Student: The target is a fibronectin type-III domain of the human collagen alpha-1(VII) chain. Where does our 63-residue minibinder sit on it?

Target: ALGTLHVVQRGEHSLRLRWEPVPRAQGFLLHWQPEGGQEQSRVLGPELSSYHLDGLEPATQYRVRLSVLGPAGEGPSAEVTARTESPRV

Starting design: SEEEYLKAVKKELKKKGYEIKEIKAFKEKKGYLFSVKAIKNGKPKRVWFLFRNGKISIEIFDS

Predicted starting complex, target first:
């Protein structure tokens, strides 16, 4: 089962994600959506328990959701909201 | 449609030299997700196809 999705580091253009390993996962489906923007998605490898999500807009709130992929397709998910860092002056 | 996506999955994998052993299709809210068990160069692979928002994402893992 998928536990809590953590944001363990925030950058200007990135969020570093971490979750408990899922030994029987066949993959993960990651979704992220900026406030007021379009959702993007990516399939991640089953061995992963962390991910560096980059290419993000600065000073922007993102809703991030991770689902376990298994024999029946998309299964349990976890969600977190985090804001990227503001640009430096 | 699912039929069109399935045809594309099979065509792409055959083109890349995969021997398809099993395909599962999953209807998603705004697209389709396919899980494929395949063999390439004698090695088992799992291939995911995600069709969403007019885009195709393909990820291949050792299995």
């Amino acid at each position: 089962a998928l536990g809590t999705l953590h944001v363990v580091q925030r950058g200007e253009h990135s969020l570093r994600l971490r979750w408990e390993p899922v030994p029987r996962a066949q993959g993960f489906l990651l979704h992220w959506q900026p406030e007021g923007g379009q959702e993007q998605s990516r399939v991640l490898g089953p061995e992963l328990s962390s991910y560096h999500l980059d290419g993000l807009e600065p000073a922007t709130q993102y809703r991030v959701r991770l689902s376990v992929l298994g024999p029946a397709g998309e299964g349990p998910s976890a969600e977190v909201t985090a804001r990227t860092e503001s640009p430096r002056v | 449609s699912e039929e069109e996506y399935l045809k594309a999955v099979k065509k792409e994998l055959k083109k890349k030299g995969y021997e398809i052993k099993e395909i599962k299709a999953f209807k998603e809210k705004k697209g389709y997700l396919f899980s494929v068990k395949a063999i390439k160069n004698g090695k088992p692979k799992r291939v995911w196809f995600l069709f969403r928002n007019g885009k195709i994402s393909i990820e291949i893992f050792d299995s």

Tutor: The binder's sheet lies across target strands bearing Q26, S41, V43 and L69, and reaches the loops around E39, P46 and A72. Every structure here is computed, and each effect on binding comes from calculation rather than experiment.

Student: What does the first step, K24I/F61S, do to the binder?

Tutor: K24 hydrogen-bonds to the backbone of target P71, and F61 covers target V43, L44, G45 and P46. The variant ranks far lower, with no reliable placement. Serine probably leaves that patch uncovered, though either substitution could contribute.

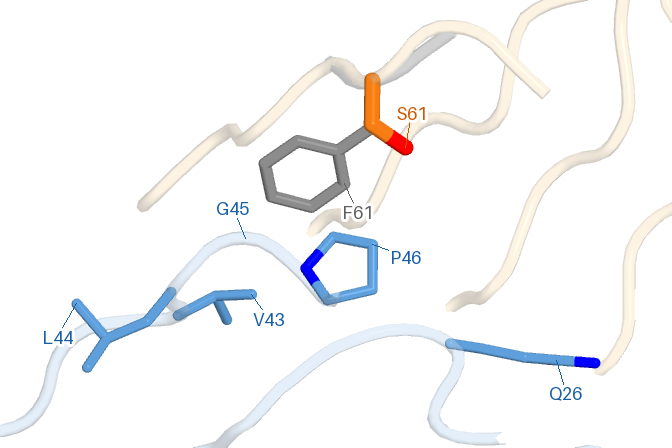
F61S overlaid on the earlier pose near target V43 to P46, with the old side chain gray, the new orange and the target's residues blue. Here and below, any dashes link polar atoms that lie close in one sampled model; the description keeps to bonds found in a majority of the models.

Student: And K24L/R52P?

Tutor: Besides K24, this replaces R52, which hydrogen-bonds to target H31 and pairs with E39, but lies near the target's positive R65. It comes out far behind in the prediction, its position uncertain. Proline may distort the strand.

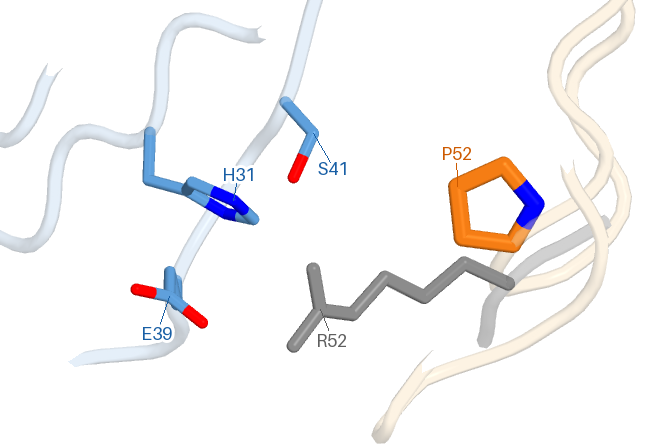
R52P beside target H31, E39 and S41.

Student: What about E28K/W48Y?

Tutor: E28 sits near the like-charged target E74. W48 rests on target Q26, V43 and L69, and hydrogen-bonds to the Q26 backbone. The pair is predicted to diminish binding. No dependable complex emerges, so the cause stays open.

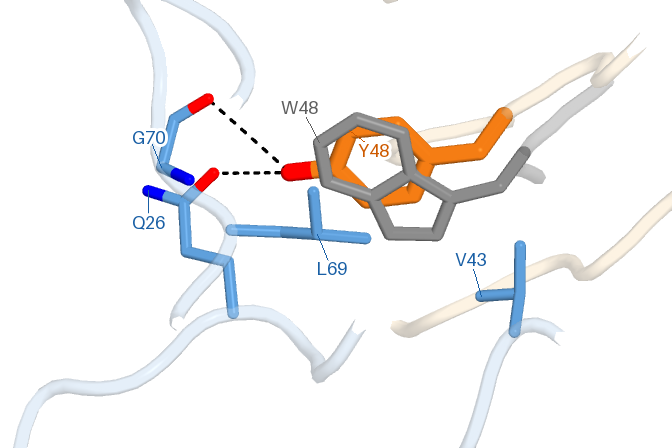
W48Y among target Q26, V43 and L69.

Student: How does E28Q/R52Q fare?

Tutor: Both old residues face like charges on the target, E74 and R65, though R52 also bonds to target H31 and E39. This design ranks higher and becomes the incumbent, the base for further substitutions. Q28 grazes target L29 and E74, while Q52 hydrogen-bonds to target S41. Neutral amides plausibly ease repulsion while keeping polar contact.

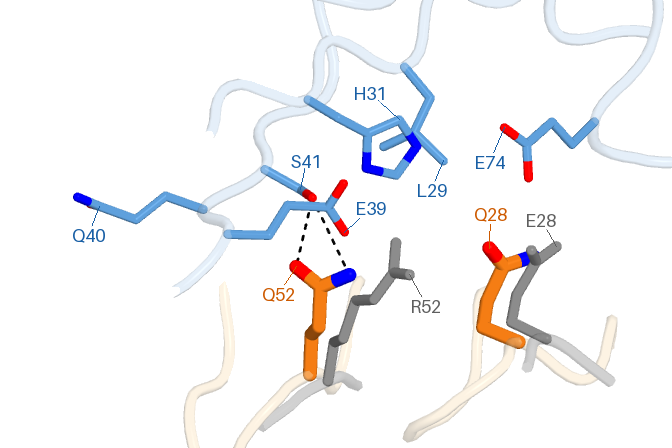
R52Q and E28Q with target L29, S41 and E74.

Student: Next, F26Q/R46L/N53Y/F61Y?

Tutor: F26 lies on target A72 and G73, R46 brushes target Q26, N53 bonds to the target's E39 backbone, and F61 covers its patch. The variant is expected to be a much weaker binder. It finds no settled position, and the four effects cannot be separated.

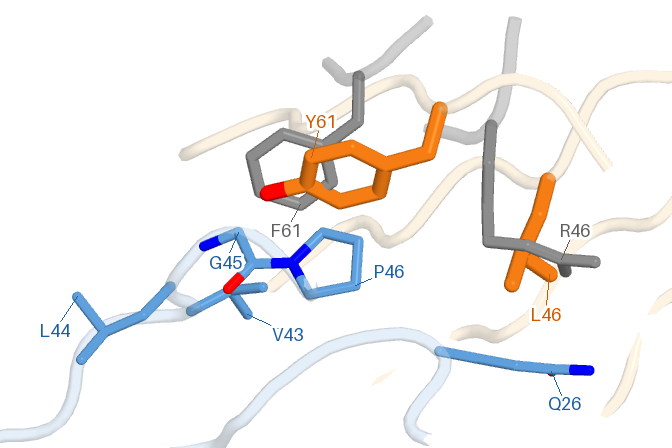
F61Y and R46L near target Q26 and V43 to P46.

Student: What happens with Q28H/F61I?

Tutor: Q28 has only glancing contacts, whereas F61 spans target V43 to P46. The result ranks far lower. H28 bonds to target E74 and binder K29 pairs with target E39, but I61 reaches only target G45 and P46. The K24 hydrogen bond goes, as does binder E59's salt bridge to target R42. Isoleucine seems too small to replace the ring.

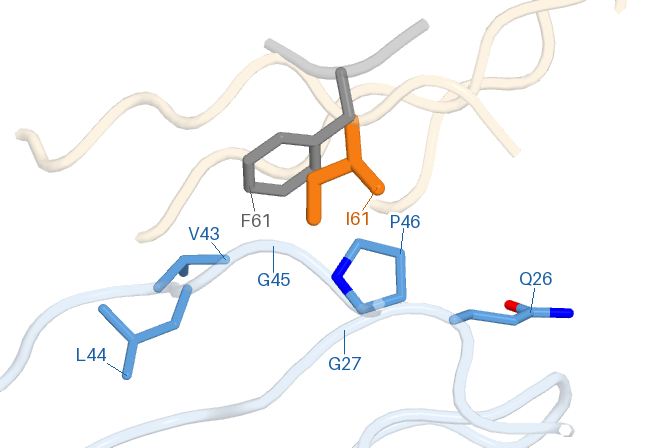
F61I beside target V43, L44, G45 and P46.

Student: And K16E/Q28L/K37S/I60V?

Tutor: Only Q28 touches the target with any regularity, lightly, at L29 and E74. This set is predicted to diminish binding sharply, and no clear pose results. Leucine may suit the acidic neighbor poorly, or the others may disturb the binder's fold.

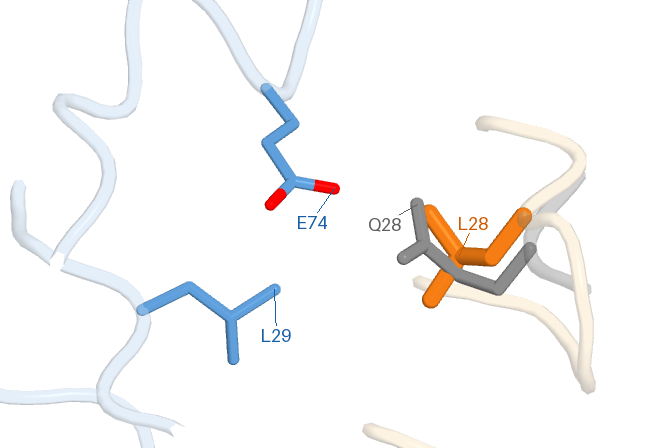
Q28L overlaid on the earlier pose near target L29 and E74.

Student: What of K24E/F26Y/L33F/L50H?

Tutor: K24 and F26 hold the target's P71 to G73 loop, L33 skims target V43 and L69, and L50 rests on target S41. The design falls far behind in the prediction and has no trustworthy placement. Bulkier side chains might crowd the interface.

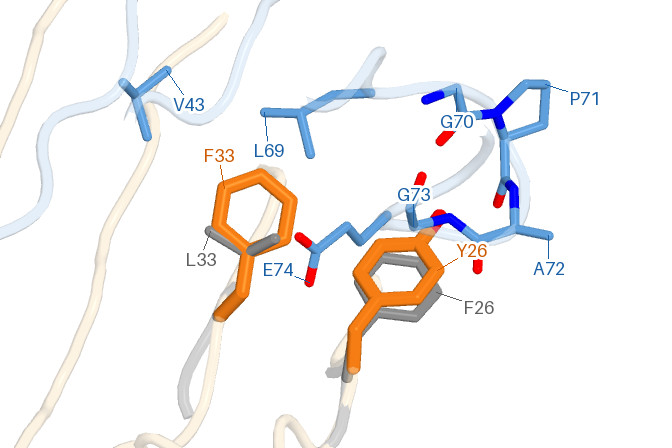
F26Y and L33F overlaid on the earlier pose near target V43, L69, A72 and G73.

Student: Then K24N/Q28Y/L50E/E59R?

Tutor: The first three meet target P71, E74 and S41 respectively, and E59 pairs with target R42 while touching V43. A much weaker binder is expected, with its pose unresolved. Arginine facing target R42 could turn attraction into repulsion.

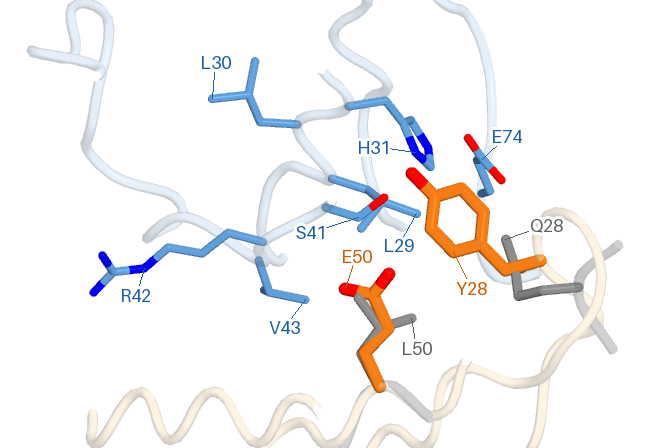
Q28Y and L50E overlaid on the earlier pose near target L29, S41 and E74.

Student: How about R46M/L50H?

Tutor: R46 just reaches target Q26, and L50 sits against target S41. The pair ranks far lower. M46 keeps the light touch, and H50 bonds to S41 and meets target L29. Despite gains elsewhere, binder F61 loses target V43 and L44, and E59 loses its salt bridge. Histidine may shift the sheet at their expense.

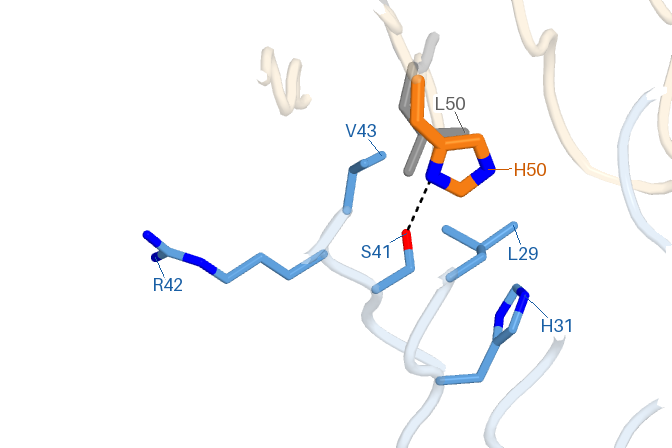
L50H with target L29, S41 and V43.

Student: And F26H/L33V?

Tutor: F26 covers target A72 and G73, while L33 grazes target V43 and L69. This is predicted to diminish binding greatly, leaving no credible pose. A more polar ring and a shorter side chain may both give up nonpolar contact.

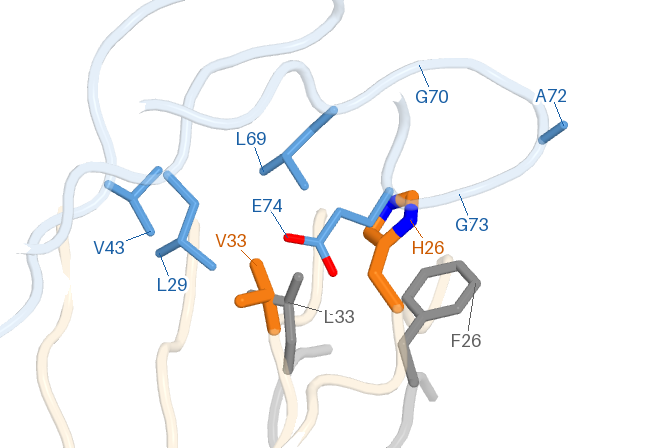
F26H and L33V near target V43, L69, A72 and G73.

Student: What does E22K/F26M/K29S/W48F do?

Tutor: E22 and K29 make no lasting contact. F26 lies on target A72 and G73, and W48 on target Q26, V43 and L69. The variant comes out ahead in the prediction and is the new incumbent. F48 loses the backbone hydrogen bond but keeps that packing and adds target G27. M26 lies along target G73 and E74, and S29 brushes target E39.

Elsewhere, K24 trades its bond to target P71 for contact with A72, Q28 bonds to target E74, and L33 settles on target L69. Smaller or more flexible side chains may let the sheet fit more closely, but no single substitution can take the credit.

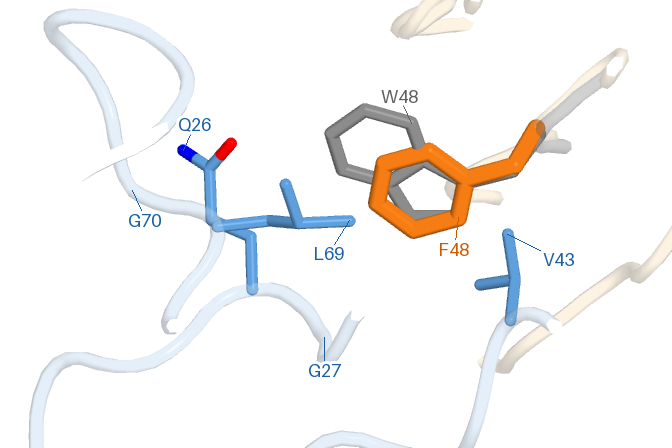
W48F among target Q26, G27, V43 and L69.

Student: Next, K24Q/Q28N/E59Q/F61M?

Tutor: These residues engage, in order, the target's A72 and G73, its E74, its R42 and V43, and its V43 to P46 patch. The design ranks far lower and cannot be placed reliably. Losing both a salt bridge and the ring is a plausible cause.

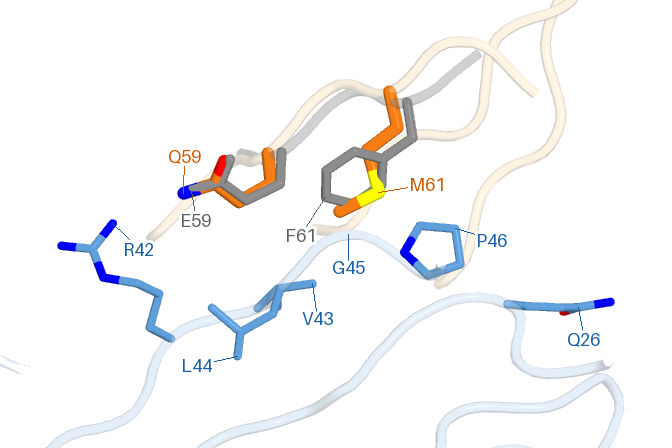
F61M and E59Q beside target R42 to P46.

Student: What about K24I/K30R?

Tutor: K24 rests on target A72 and G73, and K30 has no steady partner. The pair is predicted to boost binding, and both are carried forward. I24 sits on A72, R30 reaches target Q38, and binder R46 now hydrogen-bonds to target Q26, though F48 leaves target G27. Isoleucine may suit the nonpolar alanine while arginine extends the interface. K24I also appeared in the first step, which points suspicion there toward F61S, although the background differs.

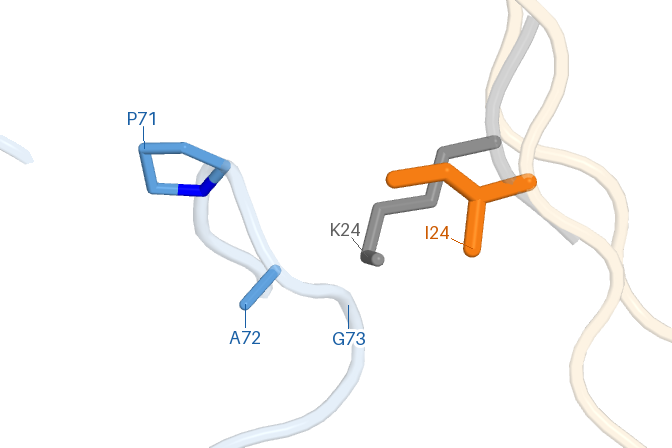
K24I against target P71, A72 and G73.

Student: And G17K/S35Q?

Tutor: G17 makes no regular contact, and S35 skims target Q26. The prediction is essentially level, so the incumbent stays. Q35 hydrogen-bonds to target Q26 and the G70 backbone, perhaps only repaying the cost of taking those groups from water.

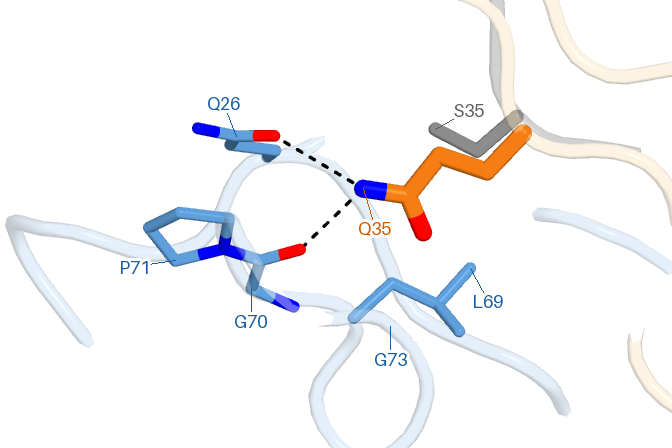
S35Q near target Q26 and G70.

Student: How does Q28N/F61L do?

Tutor: Q28 bonds to target E74, and F61 spans target V43 to P46. This is expected to be a far weaker binder, without a convincing pose. Asparagine may fall short of its partner, and leucine lacks the ring's broad face.

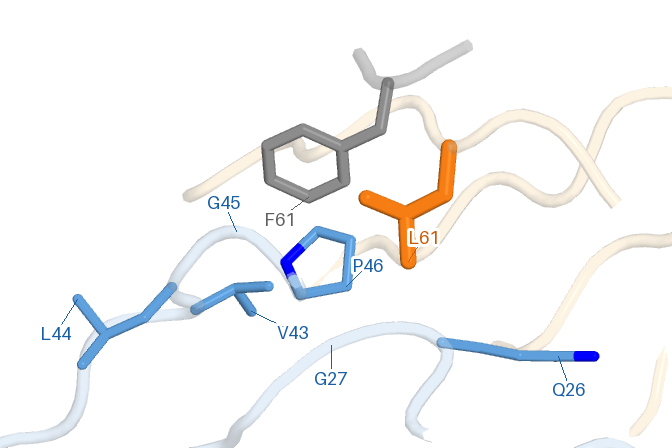
F61L beside target V43, L44, G45 and P46.

Student: What of F48Y/L50F?

Tutor: F48 contacts target Q26, V43 and L69, and L50 contacts target S41. The variant ranks much lower. Y48 bonds to the Q26 backbone and F50 adds target L29, but binder N53 loses its bond to target E39, and F61 loses target L44. Extra bulk in the middle may loosen the edges.

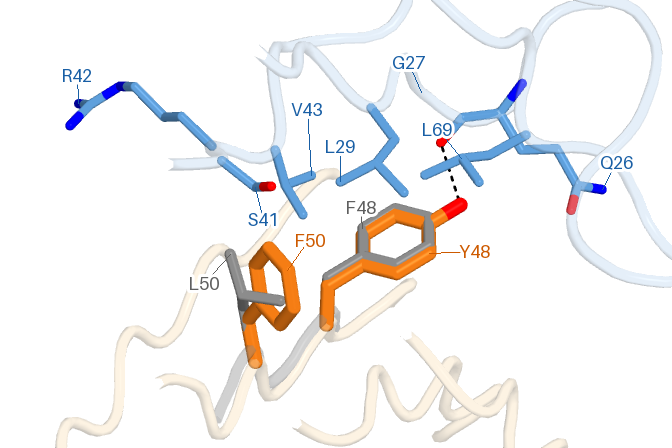
F48Y and L50F with target Q26, L29, S41, V43 and L69.

Student: And R30Y/L33V?

Tutor: R30 lies against target Q38, and L33 against target L29 and L69. The pair comes out far behind in the prediction. Y30 meets target H31 instead, and V33 keeps only L29. Losing the Q38 contact, the L69 contact or both may be responsible.

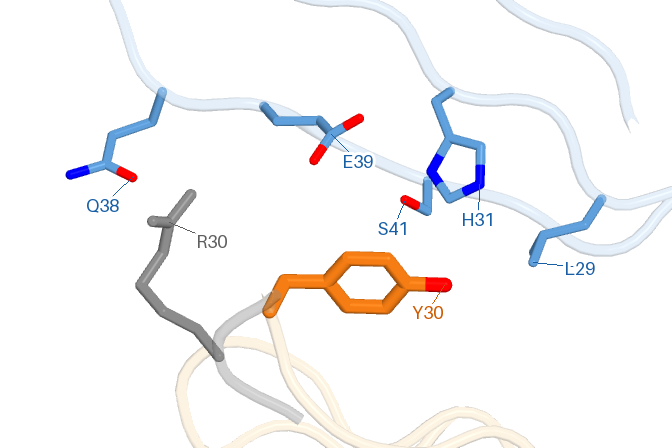
R30Y near target H31 and Q38.

Student: Which design is best overall?

Tutor: The incumbent, carrying E22K/K24I/F26M/E28Q/K29S/K30R/W48F/R52Q. Its interface is modelled with confidence, and it is expected to be a much stronger binder than the start.

Final design: SEEEYLKAVKKELKKKGYEIKKIIAMKQSRGYLFSVKAIKNGKPKRVFFLFQNGKISIEIFDS

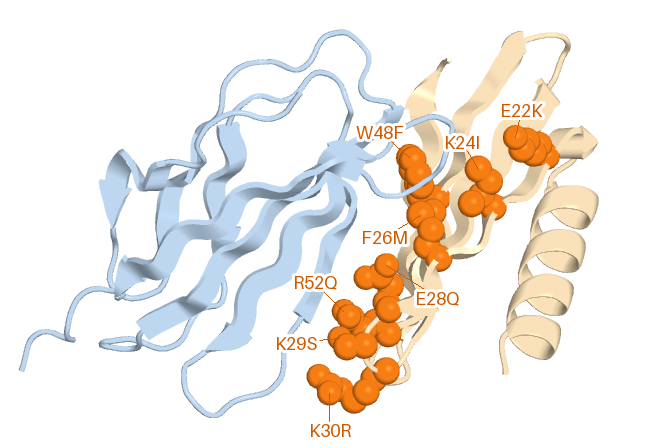
The final complex, with the target pale blue, the binder pale orange and side chains that differ from the start as orange spheres.

Student: So what does this target want from a binder?

Tutor: The predictions favor a closely fitted nonpolar center: F48 on target Q26, V43 and L69, L33 on target L29 and L69, L50 on target S41, and F61 across target V43 to P46. Beside it, binder I24 and M26 cover the target's A72 to E74 loop.

Around that center they favor polar partners, with neutral glutamines at binder positions 28 and 52 bonding to target E74 and S41. Binder S29 and N53 bond to target E39, R46 bonds to target Q26, R30 reaches target Q38, and E59 rests on target V43.

They argue against placing like charges face to face, putting proline in a strand, and replacing binder F61, L50 or L33. Every variant altering one of those three ranks far lower, though always with other substitutions alongside. Nor is an extra hydrogen bond enough to raise the ranking, especially when existing packing is lost.